# Recognizing an acyl carrier protein: a helical minibinder, mutation by mutation

The target is an acyl carrier protein from Bacillus, shown here as a sequence that may be one domain of it. Proteins of this family carry growing acyl chains on a cofactor attached to a conserved serine. The binder is a small helical protein of 94 residues. No affinity has been measured for any design here: the structures and the binding outcomes are all computed predictions.

Target sequence: MEDSLSKAVLDIISSFDGVNIGSEQVDFNKQLINYGVDSITFIKIIVKIENEFKIEIDDSVLNQNSLSTIQNIVKYLKNNVHEGRI

Starting binder sequence: SRRLLSEEEVRELLRDVVEELSDFLSPEFLREFFEKLFNSVLSVKREFFEERNEEEVPAKIVLKTVLILLGFAFPEPEYEKFRRRVRRIFRRLL

Predicted complex (target, then binder):
């Protein structure tokens, strides 16, 4: 059960080598590091999200406690893509 | 971003970051951290900027690389302290 934003985020994250989300039901609350997302891959995920959604992610949330899961990323984007875009 | 940085300008900026943190972190950690930062910036540049034959990388990408690596290494109170110090270094580049 995913909306279009959740699917887009999942597609972005799974597009990187070494990321092991699998074909089974995806746990949106699992830590990204446990899907194989190391620090450099996380940087690339952030850059790709910013490019595709035309946003700049606030630097106050660029830490492992704030955007550490797929759900955290989706929640951030729901609050920032819908509110700050014309 | 307002500023594009050459590879040498990235190196100099990352040295400034490491020096800003030198009161808090050991020289051995900072040497390894610098190497990881520099290599990470180059990896991001290759993935997202190489196809446009760009010799330069936006300063905001360097800042994000620094902040994300700090966020992976340190818990939130320390991360917030370091973020504020690093952001001052980047202020005129953004």
């Amino acid at each position: 059960m995913e909306d279009s934003l959740s699917k887009a985020v999942l597609d972005i994250i799974s597009s990187f080598d070494g990321v092991n989300i699998g074909s089974e039901q995806v746990d949106f609350n699992k830590q990204l590091i446990n899907y194989g997302v190391d620090s450099i891959t996380f940087i690339k995920i952030i850059v790709k999200i910013e490019n595709e959604f035309k946003i700049e992610i606030d630097d106050s949330v660029l830490n492992q406690n704030s955007l550490s899961t797929i759900q955290n990323i989706v929640k951030y984007l729901k609050n920032n893509v819908h509110e700050g875009r014309i | 971003s307002r500023r594009l940085l050459s590879e040498e300008e990235v190196r100099e900026l990352l040295r400034d970051v490491v020096e800003e943190l030198s009161d808090f972190l050991s020289p051995e950690f900072l040497r390894e951290f610098f190497e990881k930062l520099f290599n990470s910036v180059l990896s991001v540049k290759r993935e997202f900027f190489e196809e446009r034959n760009e010799e330069e990388v936006p300063a905001k990408i360097v800042l994000k690389t620094v902040l994300i690596l700090l966020g992976f290494a340190f818990p939130e109170p320390e991360y917030e302290k370091f973020r504020r110090r690093v952001r001052r270094i980047f202020r005129r580049l953004l």

The site on the target combines a helical face with the loops beside it. Target residues I40, F42, I43, I46 and V47 offer a greasy surface, and target S39 adds a polar point at its edge. Charge surrounds this surface: K44 and K48 are positive, while E50, E56 and D59 are negative.

The starting binder meets the site mainly with helices 2, 3 and 4. On helix 2, F48 packs against target K44, V47 and K48, and E47 forms a salt bridge with K44. On helix 3, I68 and F72 cover the greasy patch. On helix 4, R83 and R87 pair with D59. Each step below alters the working design, meaning the best design so far.

## Step 1: K60→R + L69→N

Both mutations are on helix 3. K60 has no steady contact with the target, and L69 packs on target I43.

I'd call K60→R + L69→N a winner for binding the target, as a prediction, and the pair is carried forward. R60 now forms a salt bridge with target E56, joined there by binder R2, and N69 hydrogen-bonds to target S39. Binder K64 gives up its own bridge to E56. A plausible reason is that charge and polarity now meet matching partners, though the two mutations are not separated.

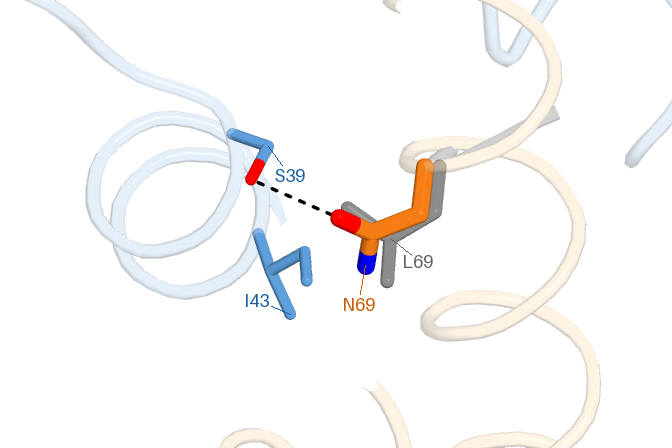
Close-up of L69→N near target S39 and I43, with the old side chain gray, the new one orange and the target's residues blue. Only one of the repeated predictions is pictured each time, with dashes for its possible hydrogen bonds; a bond that most other predictions lack is treated as absent in the text.

## Step 2: S43→Q + F48→W + L67→R + G71→T

On helix 2, S43 hydrogen-bonds to target K44, and F48 packs on F16, K44, V47 and K48. On helix 3, L67 packs on D59, while G71 has no steady contact.

Benchmarked against the working design, this variant is predicted to rank far lower for binding, so it is dropped. The model finds no reliable placement for it, which leaves no new contacts to interpret. Tryptophan's extra bulk at position 48 may be part of the problem, but any of the mutations could be responsible.

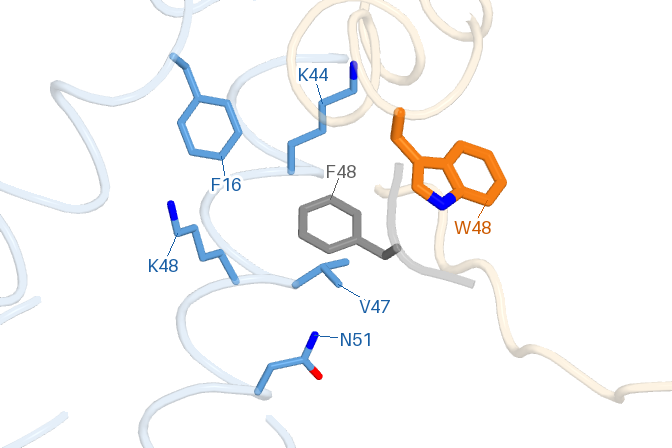
Close-up of F48→W, with the variant laid onto the earlier design's pose, near target F16, K44, V47, K48 and N51.

## Step 3: K36→M + Y79→A

K36, on helix 2, only grazes target S39. Y79, on helix 4, packs on N63 and hydrogen-bonds to the backbone of L62.

The predicted effect of K36→M + Y79→A on binding is neutral, and the working design stays as it was. Neither new side chain holds a steady contact. R83 shifts to pack on N63 and loses its salt bridge with D59. The contacts do not explain why these losses cost so little.

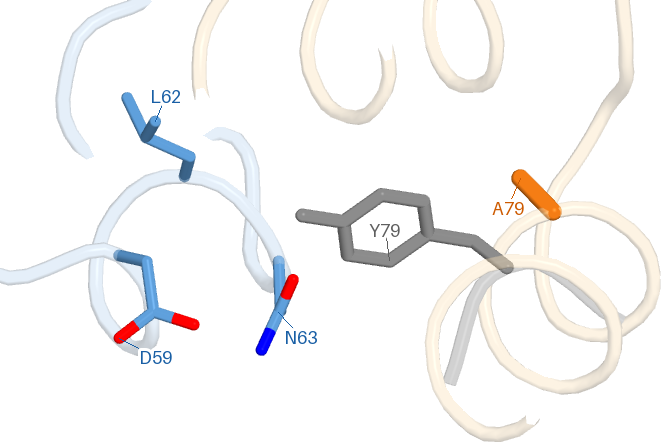
Close-up of Y79→A near target D59, L62 and N63.

## Step 4: R60→K + I61→T + N69→L + R87→E

Three of these mutations are on helix 3: R60 bridges target E56, I61 brushes V47, and N69 hydrogen-bonds to S39. On helix 4, R87 packs on D59 and forms a salt bridge with it.

This combination is likely a setback by prediction, and it is not kept. K60 still bridges E56, T61 touches nothing steadily, and L69 returns to packing on I43. E87 now sits close to D59, and R83 loses its bridge to that residue. Repulsion between the two acids probably contributes, although the other mutations may too.

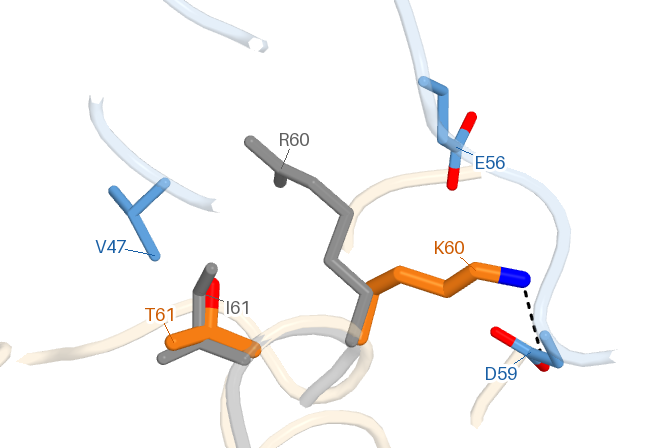
Close-up of R60→K and I61→T near target V47, E56 and D59.

## Step 5: R2→Q + S40→F + R60→W + L63→V

R2, in a loop, and R60, on helix 3, both form salt bridges with target E56. S40, on helix 2, lightly touches I40 and I43, and L63, on helix 3, lightly touches D59.

Scoring the four together suggests much poorer predicted binding to the target, and the working design is unchanged. F40 packs on S39 and I40, and W60 turns to V47, but Q2 and V63 make no steady contact. The likeliest reason is that E56 loses both of its positive partners.

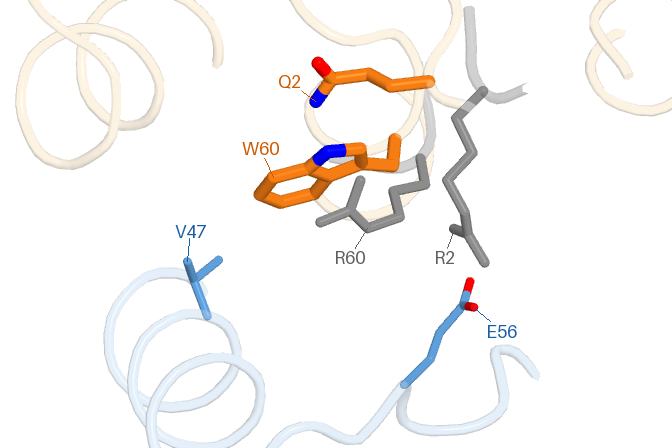
Close-up of R60→W and R2→Q near target V47 and E56.

## Step 6: S43→E + Y79→A

S43, on helix 2, hydrogen-bonds to target K44. Y79, on helix 4, packs on N63 and hydrogen-bonds to the backbone of L62.

Engineered into the working design, S43→E + Y79→A is predicted to preserve binding to the target, so nothing is carried forward. E43 forms a salt bridge with K44 and packs on it and on I40. A79 makes no steady contact, and R83 loses its bridge to D59. The new charge pairing may offset those losses.

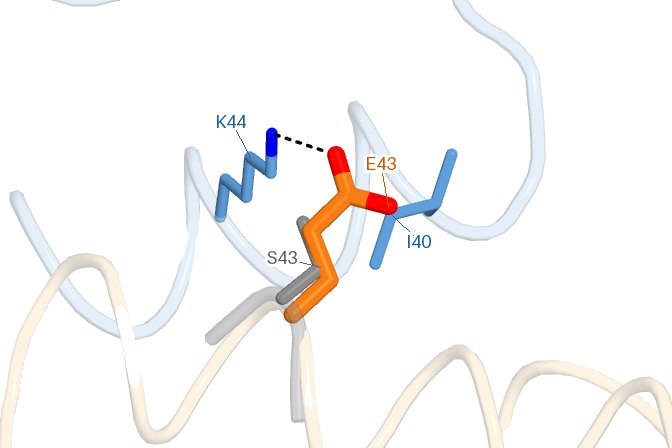
Close-up of S43→E near target I40 and K44.

## Step 7: S40→D + G71→L + E76→R + R83→E

S40, on helix 2, grazes target I40 and I43, and G71, on helix 3, has no steady contact. E76, in a loop, grazes N63 and N65. R83, on helix 4, bridges D59 and packs on S60.

I'd call this set neutral for binding the target, again as a prediction, and the working design stands. D40 packs on I40, L71 packs on N63, and R76 makes only light contact with N63, Q64 and N65. E83 touches nothing steadily. Gains and losses may cancel, but the contacts do not settle it.

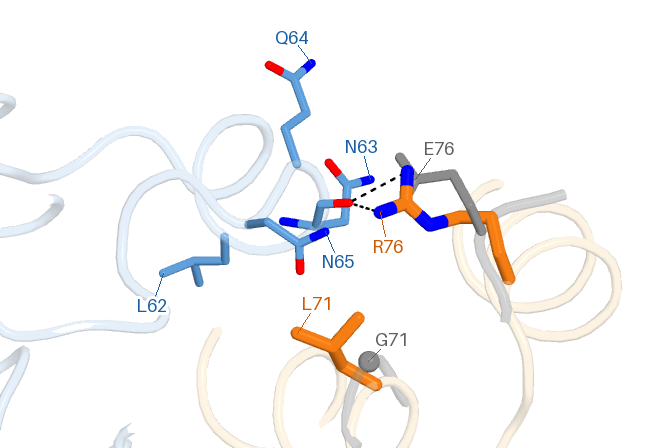
Close-up of E76→R and G71→L near target L62, N63, Q64 and N65.

## Step 8: E47→T + L63→F

E47, on helix 2, packs on target K44 and forms a salt bridge with it. L63, on helix 3, lightly touches D59.

Benchmarked against the working design, E47→T + L63→F is predicted to rank about equally for binding, and it is not adopted. T47 keeps its packing on K44 and swaps the salt bridge for a hydrogen bond, while F63 packs on D59. A polar side chain at position 47 may be enough to keep K44 engaged.

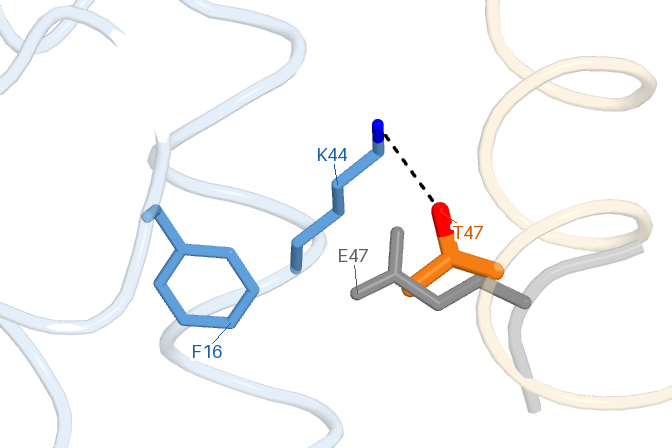
Close-up of E47→T near target F16 and K44.

## Step 9: R2→K + N69→E

R2, in a loop, forms a salt bridge with target E56. N69, on helix 3, hydrogen-bonds to S39.

The predicted effect of R2→K + N69→E on binding is neutral, and the working design remains. K2 only grazes E56. E69 keeps the hydrogen bond to S39 and also packs on I43. Preserving a polar partner for S39 may help hold the balance.

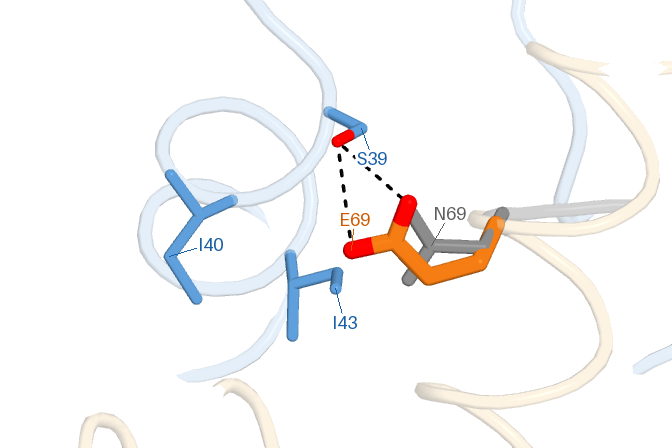
Close-up of N69→E near target S39, I40 and I43.

## Step 10: L21→M + E32→A + F48→V + R60→K

L21, on helix 1, and E32, on helix 2, have no steady contact. F48, on helix 2, packs on target F16, K44, V47 and K48, and R60, on helix 3, bridges E56.

This combination is likely a setback by prediction, and it is set aside. V48 keeps only its packing on V47. K60 still bridges E56, but R2 no longer does. The smaller, non-aromatic valine probably covers too little of the target, though it does not act alone here.

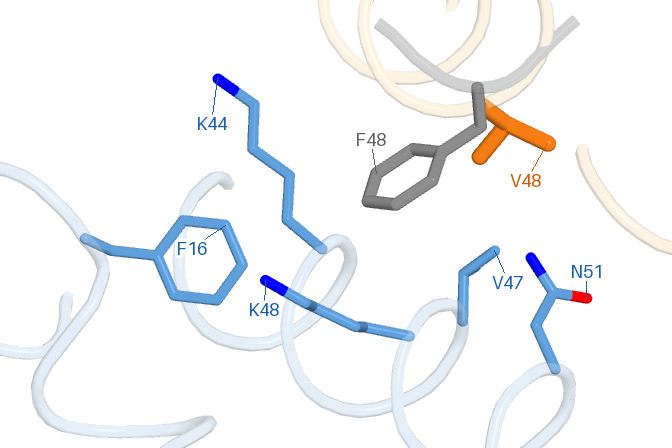
Close-up of F48→V near target F16, K44, V47, K48 and N51.

## Step 11: E47→D + Y79→D

E47, on helix 2, bridges target K44 and packs on it. Y79, on helix 4, packs on N63 and hydrogen-bonds to the backbone of L62.

Scoring E47→D + Y79→D suggests unchanged predicted binding to the target, and the working design is kept. D47 retains both the bridge and the packing, as expected from its matching charge. D79 barely reaches N63, while R83 and R87 form hydrogen bonds to the backbones of L62 and D59, respectively.

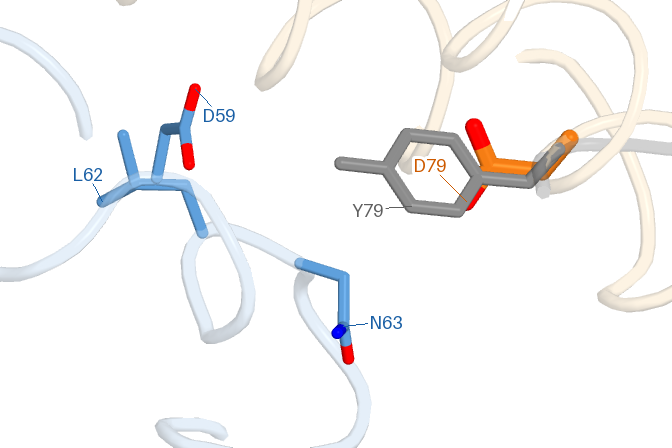
Close-up of Y79→D near target D59, L62 and N63.

## Step 12: K36→F + F48→M

Both mutations are on helix 2. K36 grazes target S39, and F48 packs on F16, K44, V47 and K48.

Engineered into the working design, K36→F + F48→M is predicted to loosen binding to the target, and it is not kept. F36 packs on I40, and M48 holds F16, K44 and V47 but loses K48. Losing the aromatic ring at position 48 may matter, though the pair leaves this unproven.

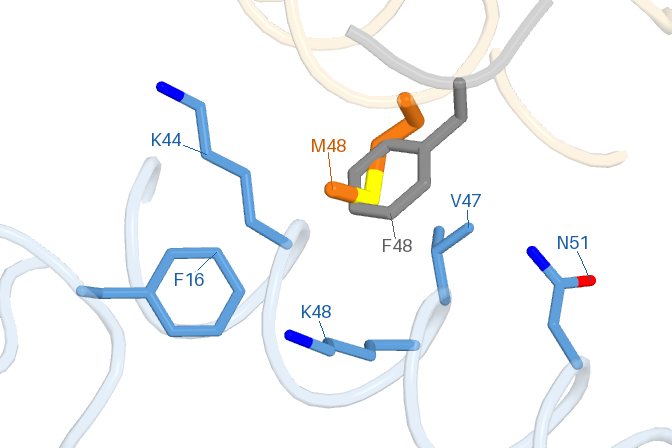
Close-up of F48→M near target F16, K44, V47, K48 and N51.

## Step 13: S22→K + F48→V + T65→V + R83→A

S22, on helix 1, has no steady contact. F48, on helix 2, packs on target F16, K44, V47 and K48. T65, on helix 3, packs on I43, and R83, on helix 4, bridges D59 and packs on S60.

I'd call this combination a loser for binding the target, as a prediction, and the working design does not change. V65 keeps its contact with I43, K22 and A83 have no steady contact, and V48 again reaches only V47. The loss of size at position 48 is a reasonable suspect.

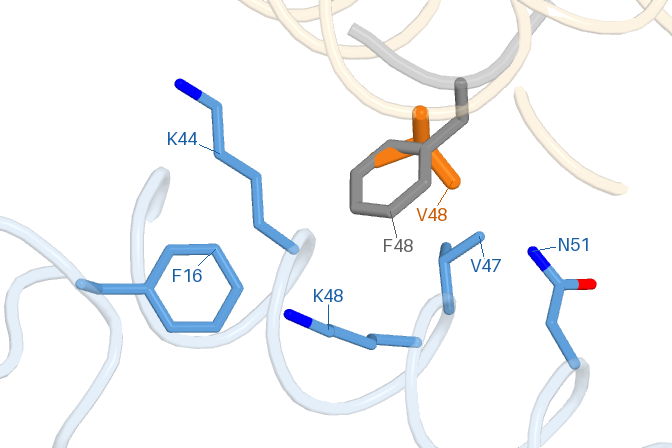
Close-up of F48→V near target F16, K44, V47, K48 and N51.

## Step 14: F38→L + S43→E + K64→A + G71→S

On helix 2, F38 has no steady contact and S43 hydrogen-bonds to target K44. On helix 3, K64 packs on I46 and L62 and bridges E50, while G71 has no steady contact.

Benchmarked against the working design, this variant is predicted to rank higher for binding, and all its mutations are carried forward. E43 bridges K44 and packs on it and on I40. S71 packs on N63 and exchanges hydrogen bonds with Q64 through both its side chain and its backbone. A64 only grazes L62. The added polar and charged pairings may outweigh the lost lysine, but no single mutation can take the credit.

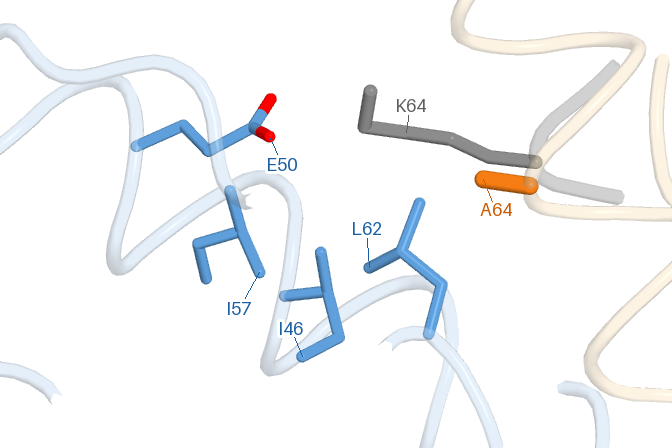
Close-up of K64→A near target I46, E50, I57 and L62.

## Step 15: E43→D + E47→Q + R83→V + L94→M

E43 and E47, on helix 2, both bridge target K44. R83, on helix 4, bridges D59 and packs on S60, and L94, in a loop, grazes D59.

The predicted effect of this combination on binding is neutral, and the working design is retained. D43 keeps its bridge but not its packing, and Q47 hydrogen-bonds to K44. V83 and M94 make no steady contact. K44 still has a charged partner and a polar one, which may limit the damage.

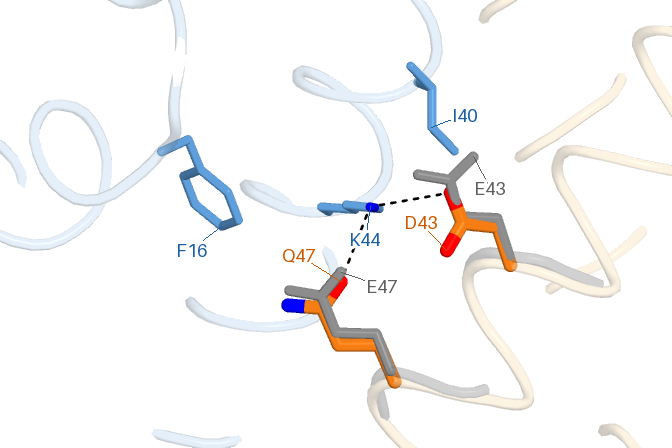
Close-up of E43→D and E47→Q near target F16, I40 and K44.

## Step 16: E47→K + F48→L + R60→M + S71→I

On helix 2, E47 bridges target K44, and F48 packs on F16, K44, V47 and K48. On helix 3, R60 bridges E50 and E56, and S71 packs on N63 and hydrogen-bonds with Q64.

This set is likely a large setback by prediction, and it is rejected. The binder is modelled in a different placement, where none of the new side chains holds a steady contact. Lysine at position 47 would face K44 with like charge, which may help dislodge the original arrangement.

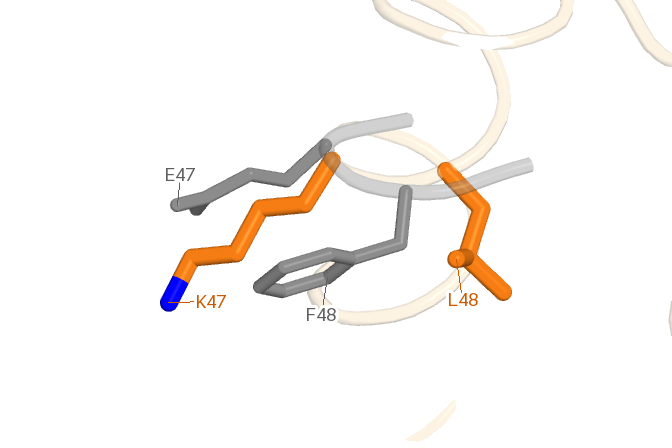
Close-up of F48→L and E47→K, with the old binder laid onto the new pose and no target residue close enough to be drawn.

## Step 17: V44→I + L63→P + L67→A + R83→L

V44, on helix 2, packs on target I43. L63 and L67, on helix 3, pack on D59, and R83, on helix 4, bridges D59 and packs on S60.

Scoring the four together suggests much poorer predicted binding to the target, so the working design stays. The model cannot place this variant with confidence, and its contacts are unknown. Proline fits poorly inside a helix, which makes L63→P a suspect but not a proven cause.

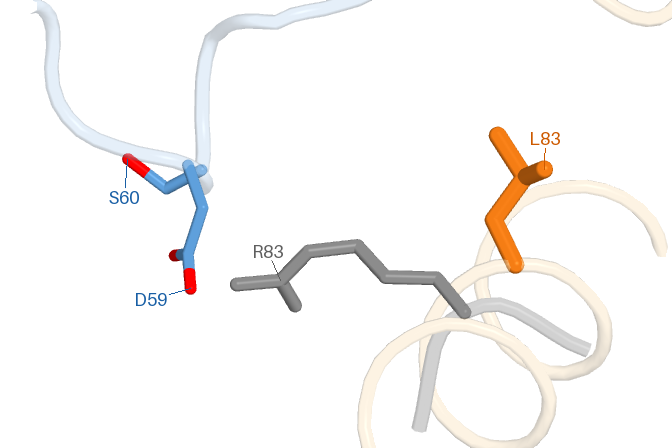
Close-up of R83→L, with the variant laid onto the earlier design's pose, near target D59 and S60.

## Step 18: R60→K + I68→L + F72→Y + R87→V

On helix 3, R60 bridges target E50 and E56, I68 packs on S39, F42 and I43, and F72 packs on I33, D38, S39, F42 and Q64. On helix 4, R87 bridges D59 and packs on it.

Engineered into the working design, this combination is predicted to loosen binding to the target, and it is not adopted. K60 keeps E50 but loses E56. L68 still covers F42 and I43, and Y72 adds a hydrogen bond to the backbone of V37. V87 only grazes D59, so the lost positive charge there may outweigh the gains.

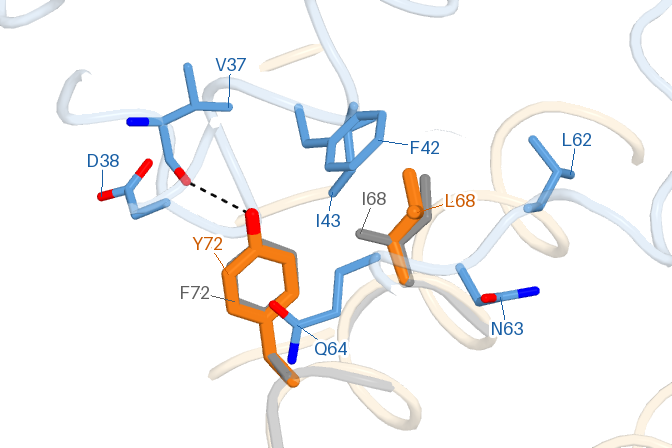
Close-up of F72→Y and I68→L near target V37, D38, F42, I43, L62, N63 and Q64.

## The final design

The best design overall is the one from step 14, which combines K60→R, L69→N, F38→L, S43→E, K64→A and G71→S. It is predicted to bind better than the starting binder, and its modelled interface is confident.

Final binder sequence: SRRLLSEEEVRELLRDVVEELSDFLSPEFLREFFEKLLNSVLEVKREFFEERNEEEVPARIVLATVLINLSFAFPEPEYEKFRRRVRRIFRRLL

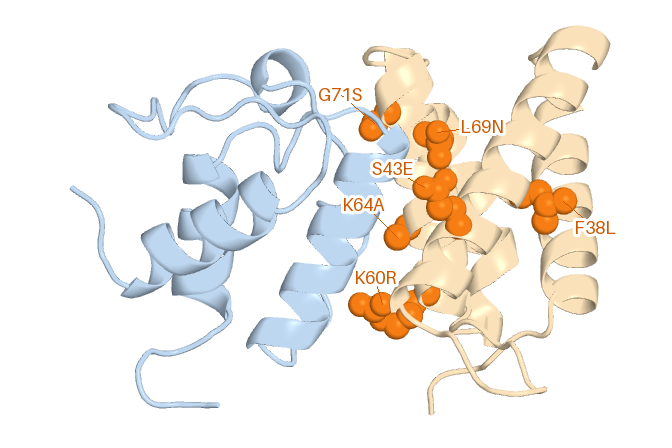
The whole final complex, with the target pale blue, the binder pale orange and the side chains that differ from the start shown as orange spheres.

## What this target wants from a binder

The predictions favor a greasy center ringed by matched charges. Because every step combines mutations, these lessons are tendencies rather than isolated effects.

Position 48 gives the most consistent signal. Phenylalanine lies across target F16, K44, V47 and K48, and every set that replaces it, whether with tryptophan, valine, methionine or leucine, is predicted to do worse. Nearby, I68 and F72 cover F42 and its surroundings. Their close relatives leucine and tyrosine appear only in one losing combination, so keeping the originals is the cautious choice.

Target K44 calls for acidic or polar partners. Glutamate or aspartate suits position 43. Position 47 tolerates aspartate, glutamine and threonine, but lysine there belongs to a failed set and is best avoided.

The acidic side of the target calls for positive charge. Arginine at position 60 is favored for E56 and E50; lysine appears only in losing sets, even when it keeps a salt bridge, and tryptophan and methionine appear in worse ones. R2 supports the same region. R87 is worth keeping opposite D59, since both sets that remove its charge lose ground. R83 also pairs with D59, but its replacements give mixed results.

Position 69 suits a polar side chain that can reach S39, with asparagine and glutamate both acceptable. Serine at position 71 belongs to the winning set and engages N63 and Q64, whereas threonine and isoleucine appear in sets that fail badly. Position 79 is forgiving: alanine and aspartate both leave predicted binding about level.

On helix 3, proline at position 63 and the loss of leucine at position 67 are risks to avoid, though neither has been tested alone.